The target is a head-tail connector protein from Clostridium, possibly a single domain of it.

Target sequence: MTNYFRELTLNEAKKHLRVYHDEDDELIKMYINISQSLMDGLVGTNYYYNSKDVEMSKLLQLMYVADMYENSNSFVTSDTQKNKMAINILHLLSLSKPQE

Starting antibody Fv, with heavy chain (HC) and light chain (LC) each numbered sequentially: VH: DVQLQESGPSLVKPSQTLSLTCSVTGDSISSGIWSWIRKFPGNRLEYMGYVFYDGQAEYNPSLKSRISITRDTSKNQYYLDLNSVTTEDTATYYCANFGLDYWGQGTLVTVSA VL: DIVLTQSPATLSVTPGNSVSLSCRASQSISYSLHWYQQKSHESPRLLIKAASTRMSGIPSRFSGSGSGTDFTLSINSVETEDFGMYFCQQGWSTPFTFGGGTKLEIK

Modelled complex:
């Protein structure tokens, strides 16, 4: 099985957040790591073996990073977990299988 | 590997609270998202709601404030409470993971005076 | 809520023949439509996810197609173990909903 896993990059996250300074780089890197662990705990890691699902997971991850960044005084994910697109992605990732 | 098993009373009186337990083996509920579904007589399925490992839950609006889904990670169990039941709540209740690819065997709950 | 309308309600078929089951959504759900089989006294079994992706262990005679609002589950050369209830389920928008089911029975 081919592992298609890739990290969400700092540049991807900053572009999504529309952050054009470097002052929060270490904070954003922390949110990238936390969101990755959160997604893997919610849906497992089968999606690593499906390249389309890995890229779909990055859309979801950006939603989590934005949620955490906009609530910088707390580590909340509630806006993402109520978002209909995020729930659709979570459901599909939960059903992921390795691609041929 | 993952197995889910419903437990609780098979008979509940109108106006009481229906309380069910889902016991999960082969995986930990300290992560993931966990669901309750019911099947009415006549083969109608209803997705009742789900709970994240951290206790955040979302419910079918048709059940409004009657429903509560909670969990106990130390017991690897999650729970359904449905308040103020009527005979229309008679159904087979299933626990399942969020993806609905793992289901419990189901437990019939009859609401009758 | 998104309504899923399954047709026909009952489908009688002689083993060896092929059938198609319809599921129509009240609004576009893209490809977020999943198919389940449920035999008497059993829990539902996921057959097809995301309109067309067959789950591991599901026979190749089962296939799914469609997107948007119109979806089809096809069973090529029905076997005796295929008789039972079939449900579609949408995962596009909460609350997730199921269709009313199609009963596949021996003719």
């Amino acid at each position: 099985m081919t592992n298609y896993f890739r990290e969400l990059t700092l540049n991807e996250a900053k572009k999504h957040l529309r952050v054009y300074h470097d002052e929060d780089d270490e904070l954003i890197k922390m949110y990238i790591n936390i969101s990755q662990s959160l997604m893997d705990g919610l849906v497992g890691t089968n999606y690593y073996y499906n390249s389309k699902d890995v890229e779909m997971s990055k859309l979801l991850q950006l939603m989590y990073v934005a949620d955490m960044y906009e609530n910088s005084n707390s580590f909340v994910t509630s806006d993402t977990q109520k978002n209909k697109m995020a729930i659709n992605i979570l459901h599909l990732l939960s059903l992921s299988k390795p691609q041929e | 590997d993952v197995q889910l098993q419903e437990s609780g009373p098979s008979l509940v009186k109108p106006s009481q609270t229906l309380s069910l337990t889902c016991s999960v083996t082969g995986d930990s509920i300290s992560s993931g998202i966990w669901s309750w579904i019911r099947k009415f007589p006549g083969n109608r399925l209803e997705y009742m709601g789900y709970v994240f490992y951290d206790g955040q839950a979302e419910y079918n609006p048709s059940l409004k404030s009657r429903i509560s889904i909670t969990r106990d990670t130390s017991k690897n169990q999650y729970y359904l409470d449905l308040n103020s039941v009527t005979t229309e709540d008679t159904a087979t209740y299933y626990c399942a993971n969020f993806g609905l690819d793992y289901w419990g065997q189901g437990t019939l709950v009859t609401v009758s005076a | 809520d998104i309504v899923l309308t399954q047709s026909p309600a009952t489908l009688s078929v002689t083993p060896g023949n092929s059938v198609s089951l319809s599921c129509r959504a009240s609004q576009s759900i893209s490809y977020s439509l999943h198919w389940y089989q449920q035999k008497s006294h059993e829990s539902p079994r996921l057959l097809i996810k995301a309109a067309s992706t067959r789950m591991s262990g599901i026979p190749s005679r089962f296939s799914g197609s469609g997107s948007g609002t119109d979806f089809t589950l096809s069973i090529n050369s029905v076997e005796t173990e295929d008789f039972g209830m079939y449900f579609c389920q949408q995962g596009w928008s909460t609350p997730f909903t199921f269709g009313g089911g199609t009963k596949l029975e021996i003719k």

All structures and binding changes here are computed, reflecting how a predictive model rates each variant's interface, and none is measured.

The first design combines HC F52W and E58Y with LC Y31F and S32K, and comes out behind the start in the prediction. Originally, HC F52 lies against target L42, Q81 and L90, HC E58 grazes target K82, LC Y31 rests on target L92, and LC S32 hydrogen-bonds to target N88. The variant has no reliable binding pose, so its contacts are unknown. Larger side chains at HC 52 and LC 32 may crowd the interface.

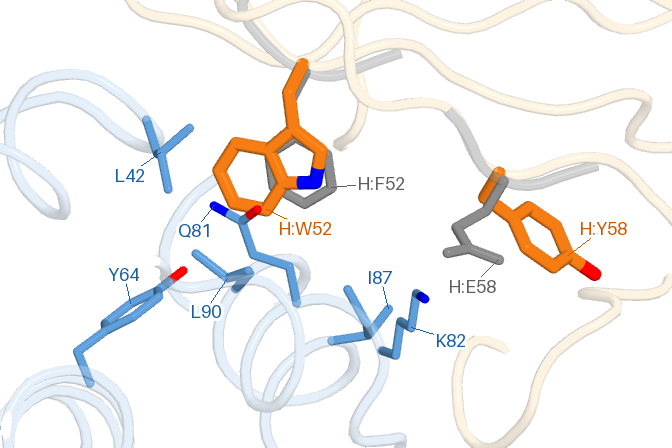
HC F52W and E58Y are overlaid on the earlier pose near target L42, Q81, K82 and L90, with old side chains gray, new ones orange and target residues blue. Only one of the repeated predictions is pictured each time, with dashes for its possible hydrogen bonds; a bond that most other predictions lack is treated as absent in the text.

With HC E58Y, G99A and D101E plus LC T94L, the prediction puts the design far ahead of the start. In the third HC loop, G99 only brushed the target, whereas A99 packs against target S94 and L95 and makes a backbone hydrogen bond to H91. HC E101, one methylene longer than aspartate, trades contact with target L95 for a salt bridge to K97. LC L94 settles against target I87, which threonine hardly reached, while HC Y58 still only grazes target K82. Elsewhere, the HC A57 backbone bonds to target K82, LC W92 gains target K84, and LC L46 loses target L95. Closer nonpolar packing and the charge pair plausibly share the credit, and all four mutations are kept.

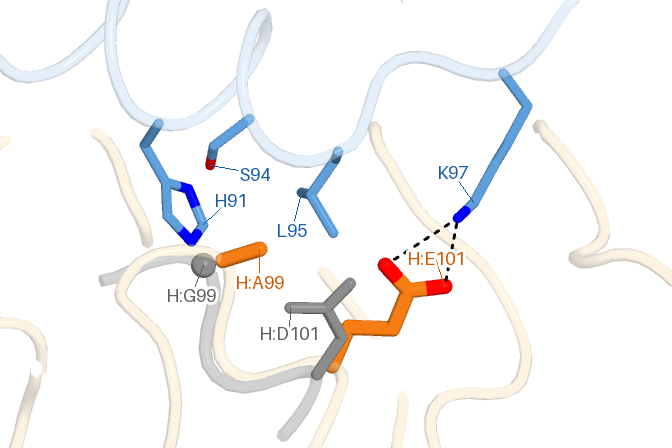
HC G99A and D101E are shown with target H91, S94, L95 and K97.

HC S31N, Y58V, F98A and Y102R together come out far behind the best design so far, with no dependable pose predicted. HC S31 and Y58 touched target G41 and K82, respectively, and HC Y102 had no stable partner. The likeliest cost is at HC 98, where alanine cannot replace a ring that covered target I87, L90 and H91.

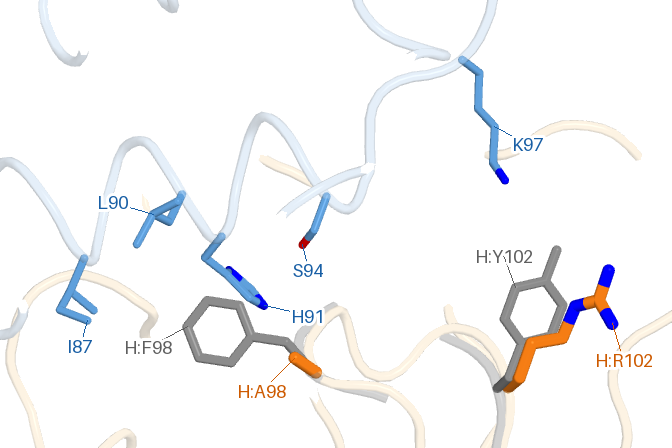
HC F98A and Y102R are overlaid on the earlier pose beside target I87, L90, H91, S94 and K97.

A design carrying HC S31E, G32A and E101D with LC F96V also falls far behind in the prediction. The model cannot place it with confidence. HC S31 and G32 sat at target G41, the latter through a hydrogen bond between backbones. Shorter side chains may weaken both the HC 101 salt bridge to target K97 and the LC 96 packing on target I87 and H91.

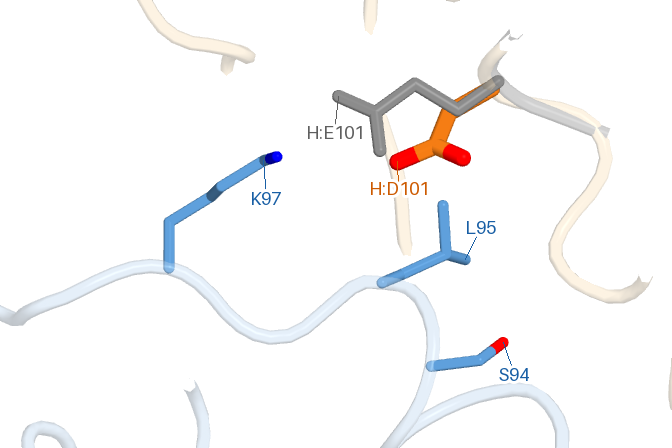
HC E101D is overlaid on the earlier pose near target S94, L95 and K97.

LC W92Y alone comes out ahead in the prediction and is carried forward. In the third LC loop, tryptophan lay against target K84 and N88, and tyrosine retains only K84. The smaller, more polar ring may suit these polar neighbors, but the contacts do not explain the gain.

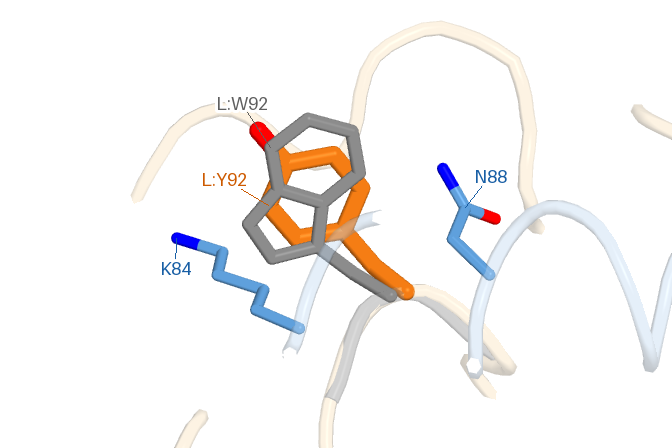
LC W92Y is shown with target K84 and N88.

The prediction places LC G91Q far behind the best design so far. Glycine lay just within reach of target N88 and H91, and glutamine leaves no credible pose. Since nothing else changes, the position probably lacks room for a long side chain or needs the backbone freedom of glycine.

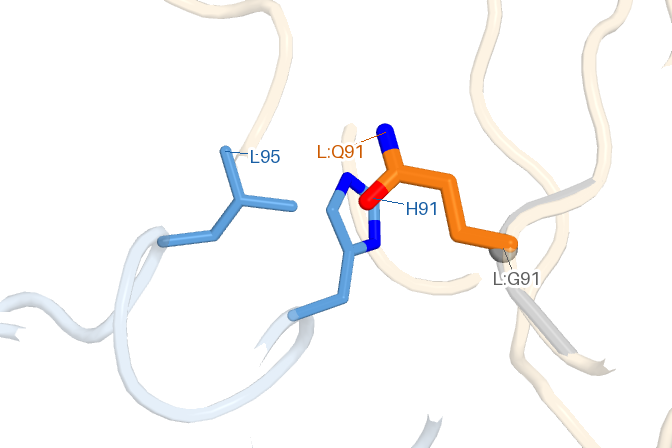
LC G91Q is overlaid on the earlier pose near target H91 and L95.

Pairing HC G32R with F98N leaves the design far behind in the prediction, its placement uncertain. Arginine adds bulk where the HC backbone meets target G41, and asparagine puts a small polar group where phenylalanine covered target I87, L90 and H91. Either could be responsible.

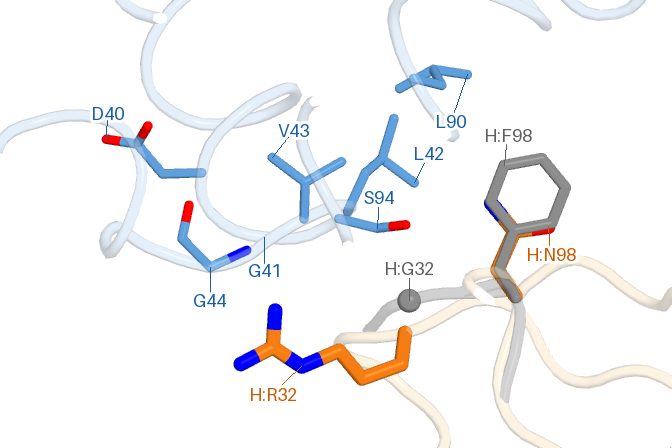
HC G32R and F98N are overlaid on the earlier pose near target G41, L42, L90 and S94.

HC Q56E and E101D, joined by LC I29V and L94A, come out far behind, and the prediction settles on no pose. HC Q56 only skimmed target V76, S78 and Q81, and LC I29 had no lasting contact. Shortening HC 101 and LC 94 is the more likely problem, since they reached target K97 and I87, respectively.

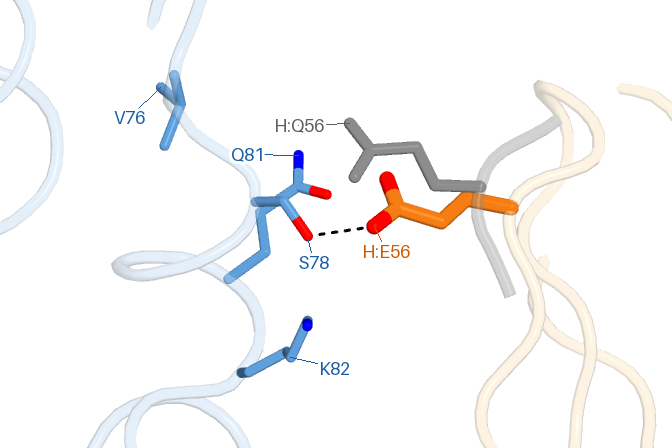
HC Q56E is shown with target V76, S78, Q81 and K82.

For HC I33Y and F52T with LC M55E and F96L, the predicted result is far behind the best design so far. No trustworthy pose emerges. HC I33 and F52 both lay against target L42, so a bulky ring at one and a small polar group at the other may spoil that hydrophobic fit. The LC also loses its ring against target I87 and H91, and its methionine near target K97.

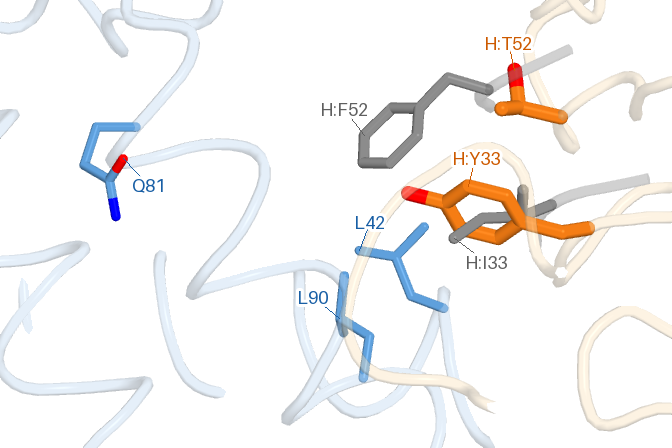
HC I33Y and F52T are shown with target L42, Q81 and L90.

Combining HC Y50V and D54E with LC Y31F and L94I puts the design far behind in the prediction, without a well-defined pose. HC Y50 and LC L94 both packed against target I87, HC D54 hydrogen-bonded to target Q81, and LC Y31 rested on target L92. The mutations are mostly conservative, so exact shape may matter, particularly around I87.

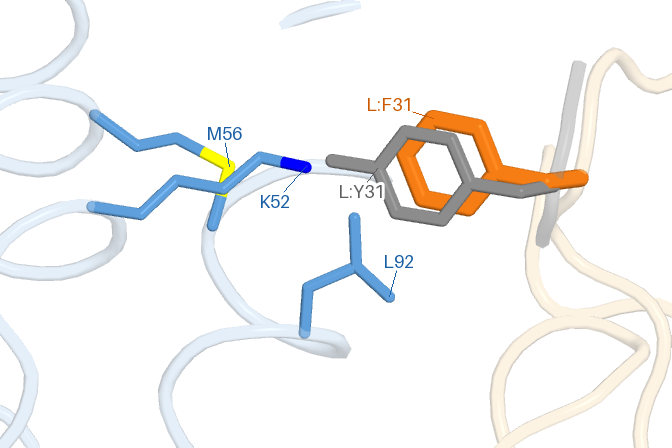
LC Y31F is shown with target K52, M56 and L92.

The design with HC Y58Q and E101Q comes out far behind, and its predicted pose is unreliable. HC Y58 had come to rest against target K82, and glutamine lacks its flat ring. At HC 101, glutamine keeps the length of glutamate but cannot form a salt bridge with target K97. Charge may therefore matter, although the two effects are not separated.

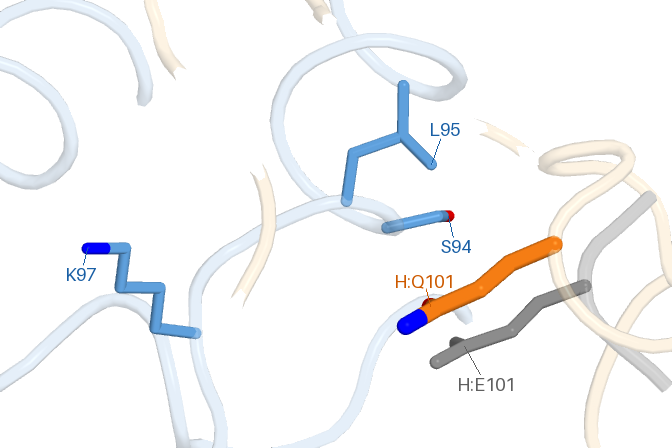
HC E101Q is shown with target S94, L95 and K97.

HC I33E with LC G91R, L94E and F96M likewise lands far behind in the prediction, with no convincing pose. Glutamates replace hydrophobic partners of target L42 and I87, where burying a charge would be costly. Methionine removes the ring against target I87 and H91, and arginine may crowd LC 91, as glutamine seemed to.

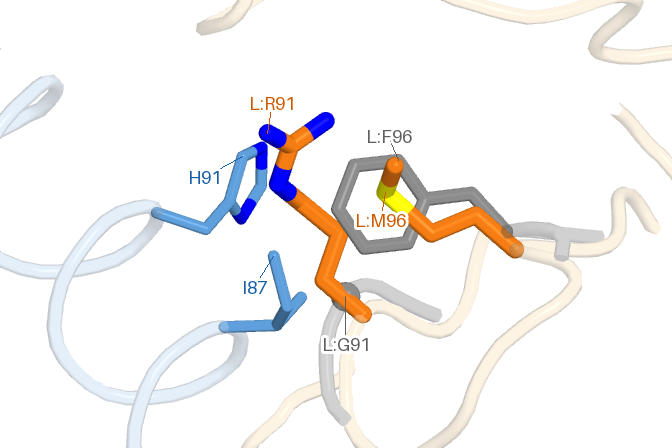
LC G91R and F96M are overlaid on the earlier pose near target I87 and H91.

When HC G32N, D54S and Q56T accompany LC M55Y, the design comes out far behind and the model finds no firm placement. HC Q56 and LC M55 touched the target only lightly. The more plausible losses are the hydrogen bonds from HC G32 to the target G41 backbone and from HC D54 to target Q81.

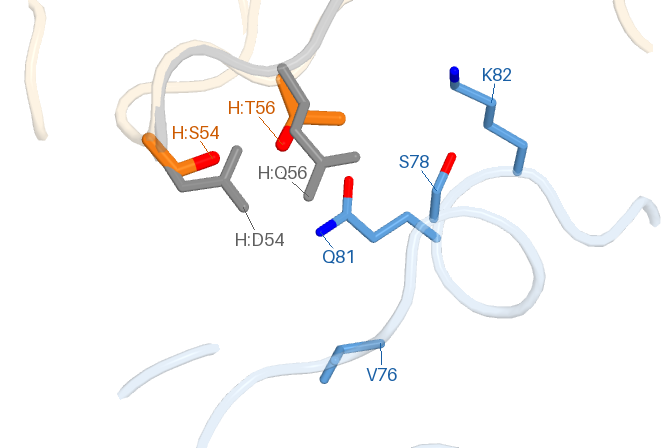
HC D54S and Q56T are overlaid on the earlier pose near target V76, S78, Q81 and K82.

HC F98W and A99V send the design far behind in the prediction, leaving its pose unresolved. The previous side chains already fitted along the target helix, HC F98 at I87, L90 and H91 and HC A99 at S94 and L95. Both replacements are hydrophobic but larger, which suggests overfilling.

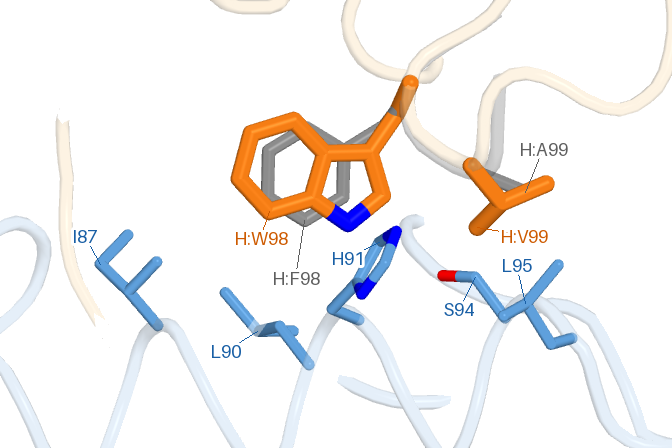
HC F98W and A99V are shown with target I87, L90, H91, S94 and L95.

HC S31R with F52L comes out ahead of the best design so far in the prediction, and both mutations are kept. HC L52 holds target L42 but gives up Q81, and HC R31 touches target G41 less than serine did. Elsewhere, LC K49 hydrogen-bonds to the target L95 backbone, LC Y92 gains target N88, and HC F98 loses target I87. A compact hydrophobe at HC 52 may let the antibody seat better, though neither mutation is tested alone.

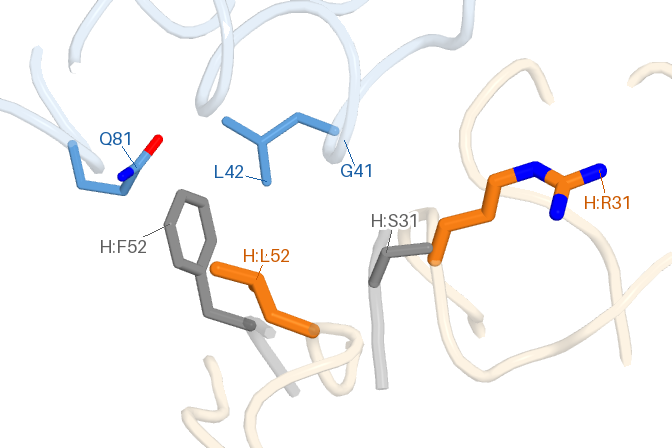
HC S31R and F52L are shown with target G41, L42 and Q81.

On its own, HC F98Y comes out far behind in the prediction. The ring still lies against target L90 and H91, and its side chain can now hydrogen-bond to the target I87 backbone, while LC L94 loses a contact with target K82. The extra bond may not repay the cost of fitting a hydroxyl into a snug, largely nonpolar site.

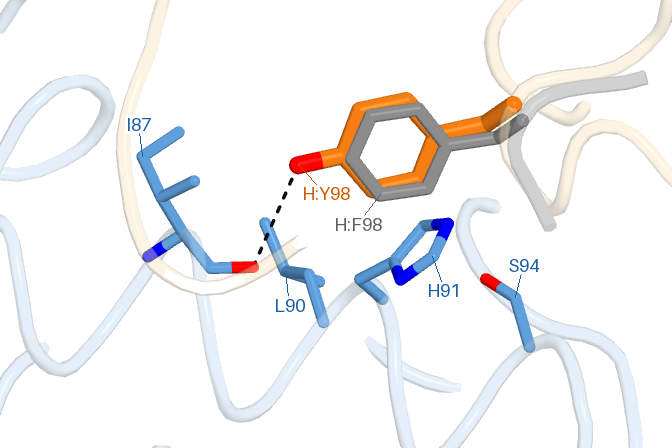
HC F98Y is shown with target I87, L90, H91 and S94.

The prediction leaves HC Y58I with LC S32H far behind. Isoleucine keeps contact with target K82, but LC H32 exchanges serine's hydrogen bond to target N88 for packing against N88 and L92. HC E101 gains target L95, and LC L94 loses target K82. The added packing may be a poor substitute for the hydrogen bond.

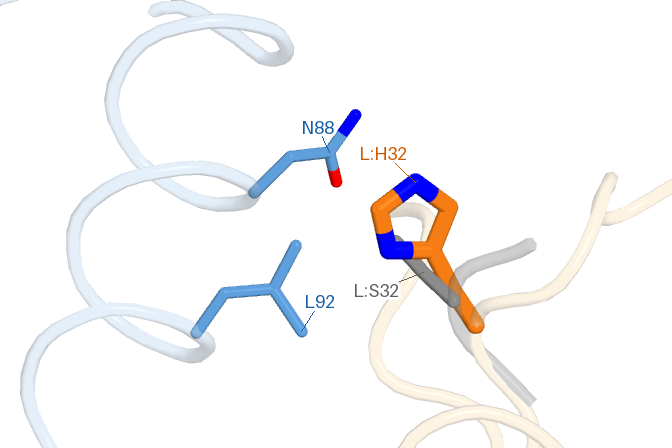
LC S32H is shown with target N88 and L92.

HC G32M and LC F96S together come out far behind in the prediction. Methionine preserves the backbone bond to target G41 and adds contacts with V43 and G44, while HC A99 and E101 gain packing on target H91 and L95, respectively. LC S96, however, loses the hold that phenylalanine had on target I87 and H91, which probably outweighs these additions.

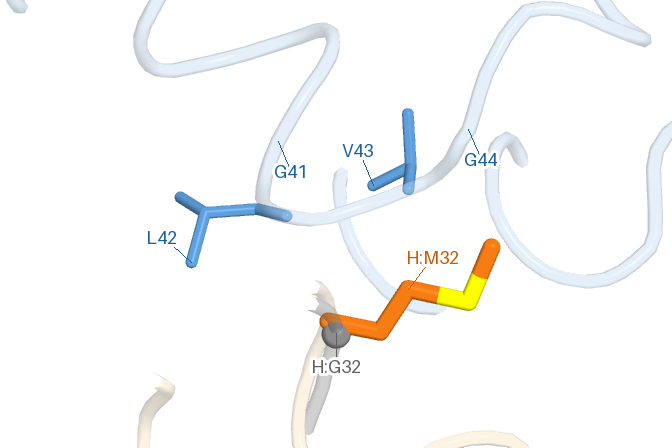
HC G32M is shown with target G41, L42, V43 and G44.

The best design overall carries HC S31R, F52L, E58Y, G99A and D101E with LC W92Y and T94L. It comes out far ahead of the start in the prediction, with a confidently modelled interface.

Final sequence: VH: DVQLQESGPSLVKPSQTLSLTCSVTGDSISRGIWSWIRKFPGNRLEYMGYVLYDGQAYYNPSLKSRISITRDTSKNQYYLDLNSVTTEDTATYYCANFALEYWGQGTLVTVSA VL: DIVLTQSPATLSVTPGNSVSLSCRASQSISYSLHWYQQKSHESPRLLIKAASTRMSGIPSRFSGSGSGTDFTLSINSVETEDFGMYFCQQGYSLPFTFGGGTKLEIK

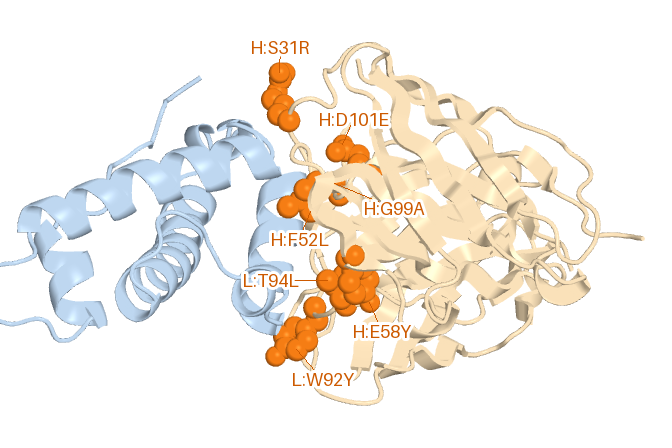
The final complex is shown with the target pale blue, the binder pale orange and the side chains that differ from the start as orange spheres.

The predictions favor closely fitted nonpolar side chains along the target helix from I87 to L95: phenylalanine at HC 98 and LC 96, alanine at HC 99 and leucine at LC 94. Target L42 is best served by HC I33, L52 and Y53, beside the backbone bond from HC G32 to target G41. Tyrosines at HC 58 and LC 92 lie against target K82 and K84. The favored polar pairs are HC E101 with target K97, LC S32 with target N88, LC H34 with target H91, and LC K49 with the target L95 backbone.

The clearest things to avoid are a long side chain at LC 91 and a hydroxyl on the HC 98 ring, each unfavorable in the prediction by itself. Replacing HC G32, HC E101 or LC F96, or placing charges against target L42 and I87, also fares poorly, although that evidence comes only from combined mutations.